The starting design is a nanobody modelled against a DUF134 domain-containing protein from Archaea.

Target: MRIVENLPGSFLFGPLNVPPGRLEFLELGLGQVEALRLCDIEGLTQEEAAERLGISRRTLWTDLKEARSRVARALTEGLGIRIVSNGLEYKKE

Starting nanobody: EVQLVESGGGLVQAGESLRLSCAASGSSGILLLAGWYRQPPGKQREGVAAIILDRIIYYAESVKGRFAISKANAKNTVYLQMNSLRPEDTAVYYCKVLQGRGEYWGQGTQVTVSS

Predicted complex (target, then binder):
């Protein structure tokens, strides 16, 4: 199925001294950003965070592992992070 | 499964105000995004305003300073206050939320602004 939609925007993070057009970006979904906040800032267990997010504990574990890896990679390799509204790519076909 | 119902649309004169409401039901977790989109006649749907992660508020440039988005968590309802309306604000307005891995849309409410 093809979906064409204008989103209300995305958030970009990255080294401030590199123009965004020269950065490679890793993506994080809003659910992954919130998982990081709930677990790594607020200190919730993964079970508690999964309940808050309305997802399975397995999905939370996967999202959190991926999010942590992408943040660490962006920082250590000088990449940007693009935060997207639903964790899914919308593609024009 | 989240279901959304918009209300508050109608026909108004330019310069007047309307307040849209979007009642969400069936939500079982944090609303990662709660926002409003609109589809003007003959155009594609476009983002208007959103509350993201309950902390970040986005407005389209064309509505900044005239529209205000808010959310009443106890009522699970998202609002769009539309002031100083213009004919170009004429559109069907849709509520959207993201919860879990799901994207949910309302049925739409018509807003018509006459000059």
């Amino acid at each position: 199925m093809r979906i064409v939609e204008n989103l209300p925007g995305s958030f970009l993070f990255g080294p401030l001294n590199v123009p965004p057009g020269r950065l490679e970006f890793l993506e994080l979904g809003l659910g992954q950003v919130e998982a990081l906040r709930l677990c790594d800032i607020e200190g919730l267990t993964q079970e508690e965070a999964a309940e808050r997010l309305g997802i399975s504990r397995r999905t939370l574990w996967t999202d959190l592992k991926e999010a942590r890896s992408r943040v660490a990679r962006a920082l250590t390799e000088g990449l940007g992070i693009r935060i997207v509204s639903n964790g899914l790519e919308y593609k024009k076909e | 499964e989240v279901q959304l119902v918009e209300s508050g649309g109608g026909l108004v004169q330019a310069g007047e105000s309307l307040r849209l409401s979007c009642a969400a039901s069936g939500s079982s977790g944090i609303l990662l995004l709660a926002g409003w989109y609109r589809q003007p006649p003959g155009k594609q749907r476009e983002g208007v305003a959103a509350i993201i992660l309950d902390r970040i508020i986005y407005y389209a440039e064309s509505v900044k300073g005239r529209f205000a988005i808010s959310k009443a968590n106890a009522k699970n309802t998202v609002y769009l206050q539309m002031n100083s309306l213009r004919p170009e604000d004429t559109a069907v307005y849709y509520c959207k939320v993201l919860q879990g891995r799901g994207e949910y849309w309302g049925q739409g409410t018509q807003v018509t602004v006459s000059s």

Numbering is sequential along each chain, rather than by an antibody scheme. All structures and binding effects described here are predicted by computation, not measured.

The binder's CDR1 and CDR2 meet the target helix bearing Leu30 and Glu34, with binder Ile30 also forming a backbone hydrogen bond to target Arg52. CDR2 extends to target Pro8 and Phe11, while CDR3 forms salt bridges with target Glu5 and Asp63.

## Step 1: positions 30, 32 and 55

With arginine in place of Ile30, isoleucine in place of Leu32 and aspartate in place of Arg55, the binder is predicted to bind far worse. No reliable pose emerges. All three original residues contact target Glu34, and Asp55 would turn a salt bridge into repulsion, but the individual effects cannot be separated.

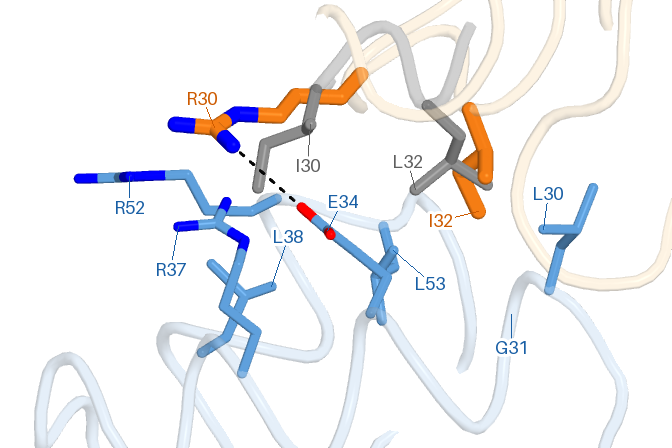
Arg30 and Ile32 near target Leu30, Glu34 and Arg52, with old side chains gray, new ones orange and target residues blue. Here and below, any dashes link polar atoms that lie close in one sampled model; only those that persist from model to model count as bonds in the text.

## Step 2: positions 33, 56 and 58

Phenylalanine in place of Leu33, tryptophan in place of Ile56 and isoleucine in place of Tyr58 give a design that outperforms the start in silico. The pose shifts, and Phe33 trades target Leu30 for Gly87 and Leu88. Trp56 keeps the contact with target Phe11, while Ile58 adds target Leu7 and Leu88 to Pro8. Fuller burial of this nonpolar surface plausibly explains the joint gain. This design becomes the current lead.

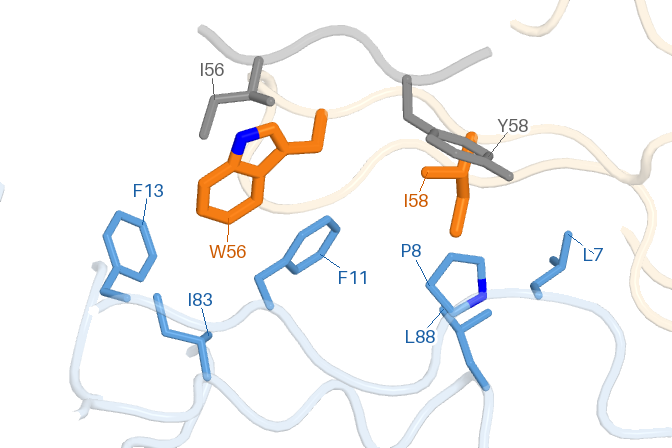
Ile58 and Trp56 with target Leu7, Pro8, Phe11 and Leu88.

## Step 3: positions 29, 53 and 56

Isoleucine in place of Gly29, proline in place of Leu53 and glycine in place of Trp56 underperform severely in silico. The complex cannot be modelled with confidence. The edits remove the side chains covering target Leu30, Val33 and Phe11, and proline may also distort CDR2.

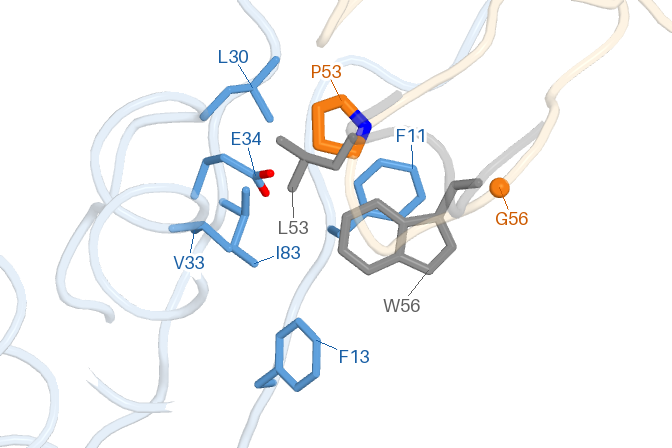
Pro53 and Gly56, overlaid on the earlier pose, near target Phe11, Leu30 and Val33.

## Step 4: positions 30, 56 and 58

The binder with arginine in place of Ile30, threonine in place of Trp56 and asparagine in place of Ile58 is predicted to bind much worse. In a shifted pose, Arg30 forms a salt bridge with target Glu34 but loses Leu38 and approaches the like-charged Arg37. Thr56 only grazes target Phe11, and Asn58 keeps just Pro8. The new bridge seems a poor exchange for hydrophobic contact.

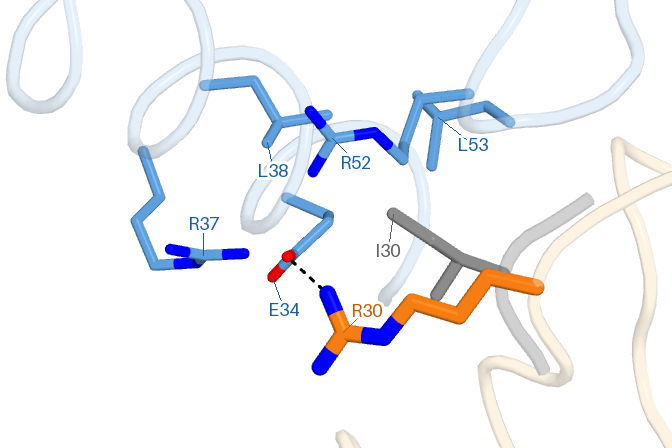
Arg30 among target Glu34, Arg37, Leu38 and Arg52.

## Step 5: positions 50, 58 and 98

Proline in place of Ala50, aspartate in place of Ile58 and valine in place of Leu98 yield a design predicted to bind far worse. Its placement is uncertain. Ala50 and Leu98 make only marginal contact, so likelier causes are a charge against target Leu7, Pro8 and Leu88, or proline disrupting a binder strand.

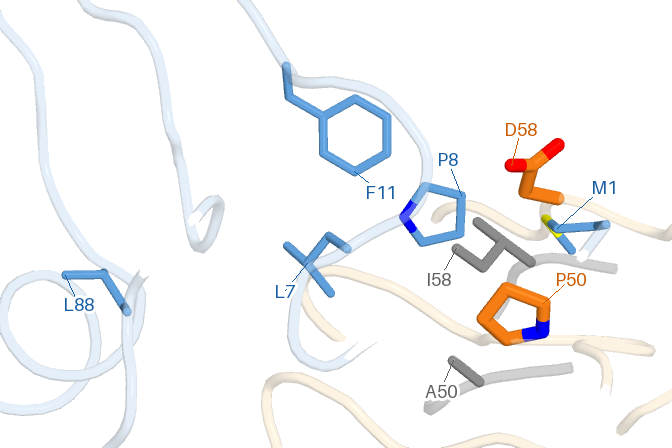
Asp58 and Pro50 near target Leu7, Pro8 and Leu88.

## Step 6: position 101

Aspartate in place of Arg101 leaves predicted binding about the same. A salt bridge with target Asp63 becomes a like-charge pairing, while binder Ile30 gains contact with target Leu53. The bridge appears dispensable, perhaps because water screens it. The current lead keeps Arg101.

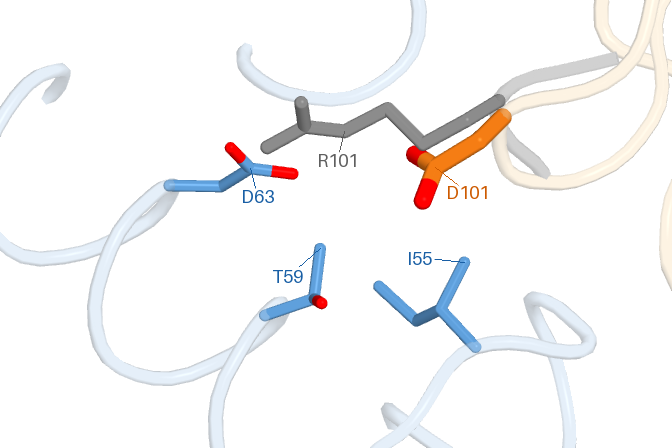
Asp101 near target Thr59 and Asp63.

## Step 7: positions 30, 59 and 100

With leucine in place of Ile30, histidine in place of Tyr59 and valine in place of Gly100, the design matches the current lead in silico. Leu30 keeps the backbone bond to target Arg52 and trades Leu38 for Glu34 and Leu53, while His59 stays peripheral. Val100 rests against target Leu53 and Ile55, but CDR3 loses its hydrogen bonds to that leucine and its bridge to Asp63. Gains and losses may cancel, and nothing is carried forward.

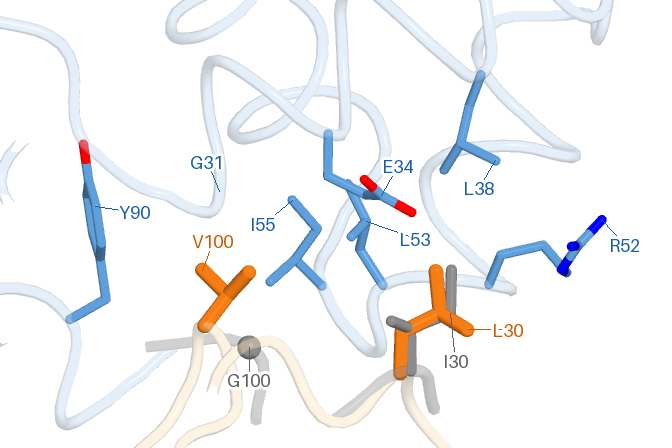
Leu30 and Val100 with target Glu34, Arg52, Leu53 and Ile55.

## Step 8: positions 50, 59 and 96

Leucine in place of Ala50, phenylalanine in place of Tyr59 and valine in place of Lys96 underperform in silico. Leu50 reaches target Leu7, but Phe59 and Val96 make no lasting contact. Losing the lysine's hydrogen bond to the backbone of target Gly87 may outweigh the added packing.

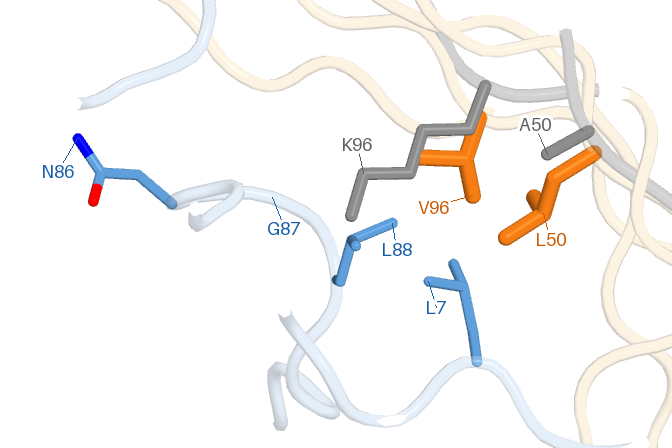
Val96 and Leu50 near target Leu7 and Gly87.

## Step 9: position 29

Alanine in place of Gly29 is predicted to bind better. Glycine only brushes target Arg52, Leu53 and Gly54, whereas the added methyl group settles against Leu53. That packing, and perhaps a stiffer CDR1, appears to outweigh the loss of binder Gln99's hydrogen bond to the same leucine. Ala29 joins the current lead.

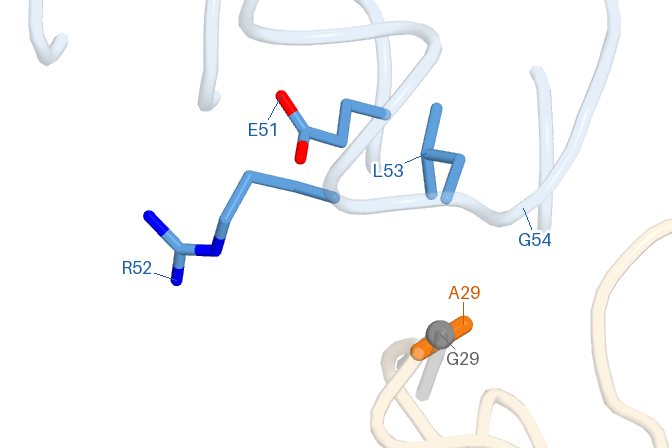
Ala29 beside target Arg52, Leu53 and Gly54.

## Step 10: positions 33, 53 and 100

A design with tyrosine in place of Phe33, glutamate in place of Leu53 and leucine in place of Gly100 underperforms by a wide margin in silico. No dependable binding mode is found. Glu53 is a plausible cause, since it would bring charge to target Leu30 and Val33, close to the acidic Glu34, but it is not tested alone.

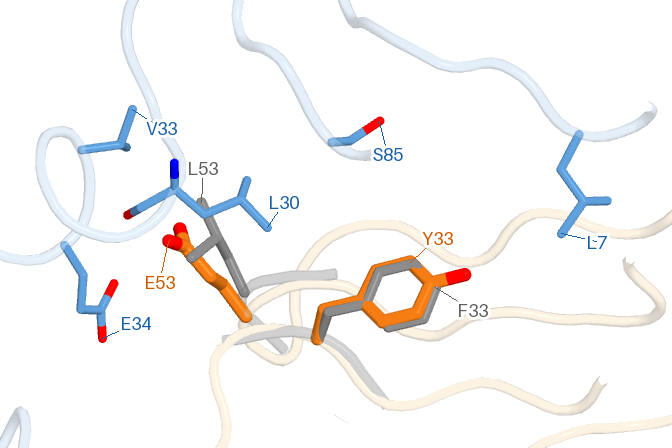
Glu53 and Tyr33, overlaid on the earlier pose, near target Leu30, Val33 and Glu34.

## Step 11: position 98

Phenylalanine in place of Leu98 makes no clear difference in silico. The ring meets target Leu30 more fully than leucine does, yet this extra contact brings no evident benefit. Leu98 stays.

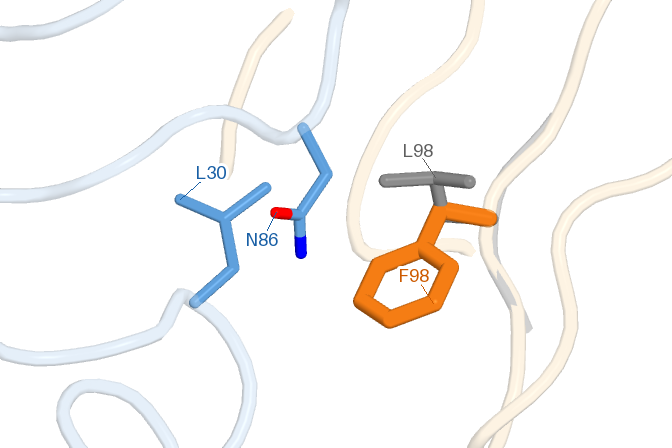
Phe98 near target Leu30 and Asn86.

## Step 12: position 52

With threonine in place of Ile52, the binder is predicted to bind about equally well. Threonine keeps target Phe11 and Leu30 and gives up Ser85, suggesting that a smaller branched side chain suffices. The current lead retains Ile52.

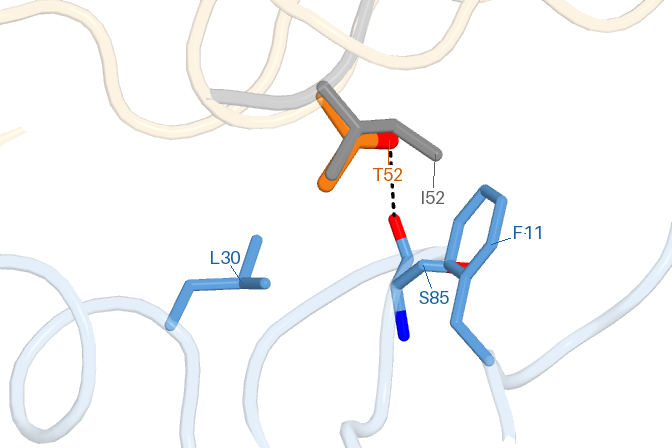
Thr52 with target Phe11, Leu30 and Ser85.

## Step 13: position 53

Tyrosine in place of Leu53 is predicted to bind far worse. It keeps target Leu30 and Val33, adds Glu34 and hydrogen bonds to the backbone of Leu30. Elsewhere, however, binder Arg45 and Gly47 lose their backbone bonds to target Val4 and Asn6. The larger ring may prevent the framework from seating properly.

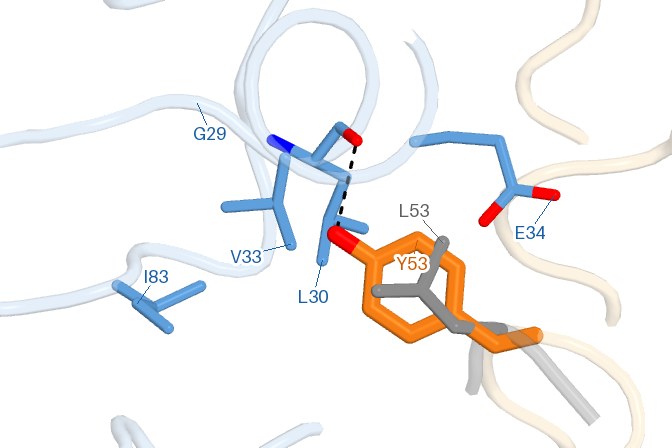
Tyr53 against target Leu30, Val33 and Glu34.

## Step 14: positions 32, 98 and 103

Methionine in place of Leu32, isoleucine in place of Leu98 and proline in place of Glu103 together underperform in silico. Met32 preserves the contacts with target Leu30, Gly31 and Glu34, and Ile98 remains marginal. Pro103 loses light contact with target Gly87 and Leu88, and binder Ile30 leaves target Glu34. These small changes do not clearly explain the decline.

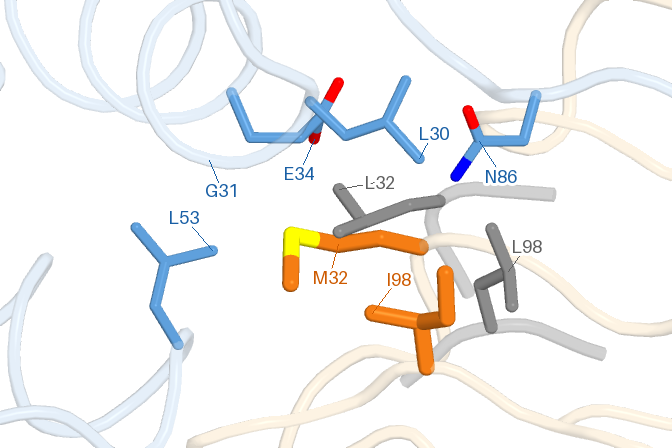
Met32 and Ile98 near target Leu30, Gly31 and Glu34.

## Step 15: position 96

Asparagine in place of Lys96 is predicted to bind much worse. The model no longer places the binder reliably. Lysine only skims target Asn86 and Gly87 in the current lead, so contacts alone do not account for this. Its length or charge may matter, consistent with the valine variant in step 8.

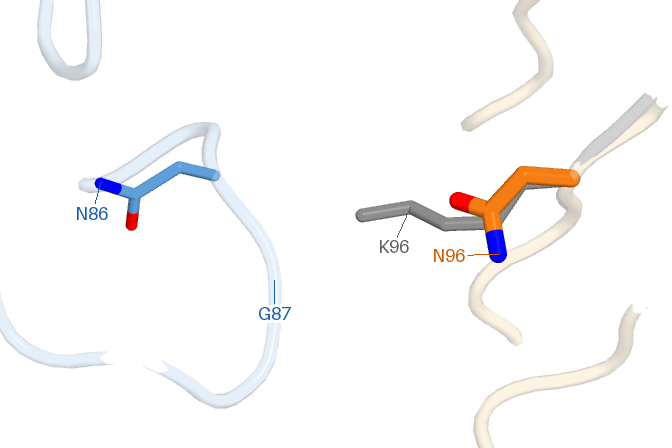
Asn96, overlaid on the earlier pose, near target Asn86 and Gly87.

## Step 16: positions 34, 96 and 100

With leucine in place of Ala34, arginine in place of Lys96 and arginine in place of Gly100, the design outperforms the current lead in silico. Leu34 stays clear of the target, while Arg96 hydrogen bonds to the backbone of target Asn86. Arg100 exchanges glycine's backbone bond to target Leu53 for contact with Ile55 and Tyr90 and a salt bridge with Asp63. Arginine's long stem and charged tip seem suited to this mixed surface, though no edit is isolated. All three are carried forward.

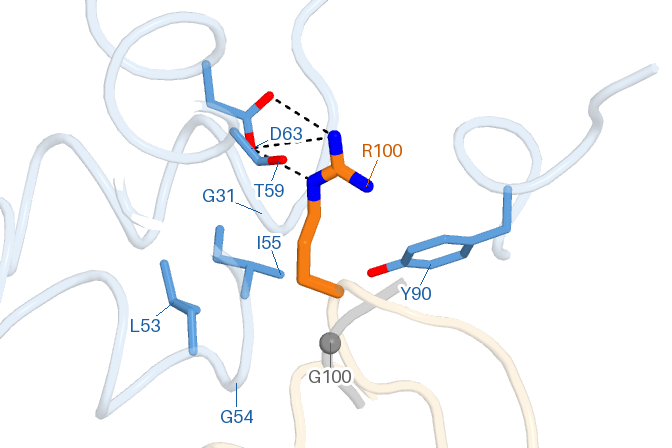
Arg100 with target Ile55, Asp63 and Tyr90.

## Step 17: position 59

Alanine in place of Tyr59 performs on a par with the current lead in silico. Both residues only graze target Leu7, so the ring appears to contribute little. Tyr59 is kept.

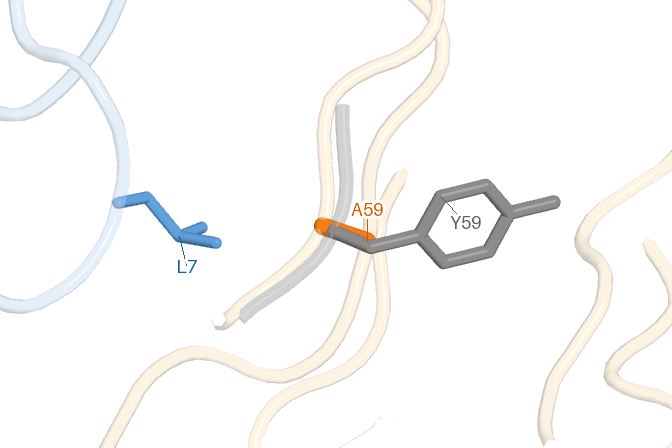
Ala59 near target Leu7.

## Step 18: positions 58, 96 and 100

Asparagine in place of Ile58, lysine in place of Arg96 and glycine in place of Arg100 give a design predicted to bind worse. The pose shifts, and Asn58 loses target Leu7 and loosens from Pro8 and Phe11. Lys96 makes no stable contact, and Gly100 gives up target Ile55 and Tyr90, although binder Arg101 takes over the bridge to Asp63. The result is consistent with useful arginines, but the edit at position 58 could also explain it.

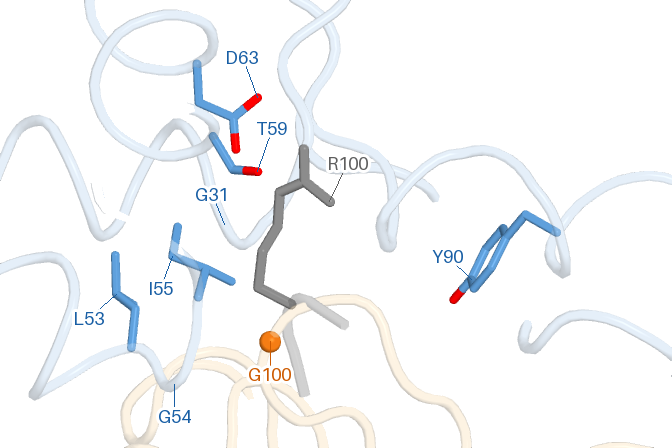
Gly100 near target Leu53, Ile55, Asp63 and Tyr90.

## The resulting design

The best design comes from step 16 and is predicted to bind far better than the start, with a confidently modelled interface. It carries Ala29, Phe33, Leu34, Trp56, Ile58, Arg96 and Arg100.

Final nanobody: EVQLVESGGGLVQAGESLRLSCAASGSSAILLFLGWYRQPPGKQREGVAAIILDRWIIYAESVKGRFAISKANAKNTVYLQMNSLRPEDTAVYYCRVLQRRGEYWGQGTQVTVSS

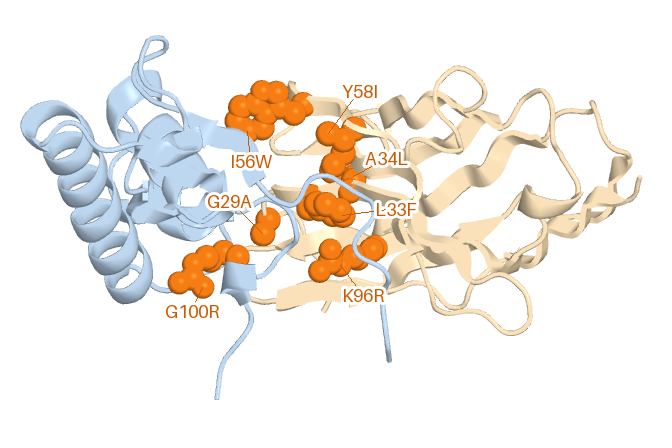
The whole complex, with the target pale blue, the binder pale orange and side chains that differ from the start as orange spheres.

The predictions favor nonpolar coverage of the target's helix and neighboring strands. Binder Ile30 and Leu32 flank target Glu34, Ala29 adds a methyl beside target Leu53, and binder Leu53 fits target Leu30 and Val33. Binder Trp56 covers target Phe11, Phe13 and Ile83, with Ile58 against Leu7, Pro8 and Phe11. The framework holds the target's N-terminal segment, including backbone bonds from binder Arg45 and Gly47.

In CDR3, the predictions favor a long basic side chain at binder position 96, near target Asn86, and arginine at 100, spanning target Ile55, Tyr90 and Asp63. Binder positions 52, 59, 98 and 101 tolerate the single edits tried.

The clearest edits to avoid are tyrosine at binder position 53 and asparagine at 96, each predicted to bind far worse alone. Arginine at 30, proline or glutamate at 53, small residues at 56 and polar residues at 58 also look unfavorable, although they are tested only in combination.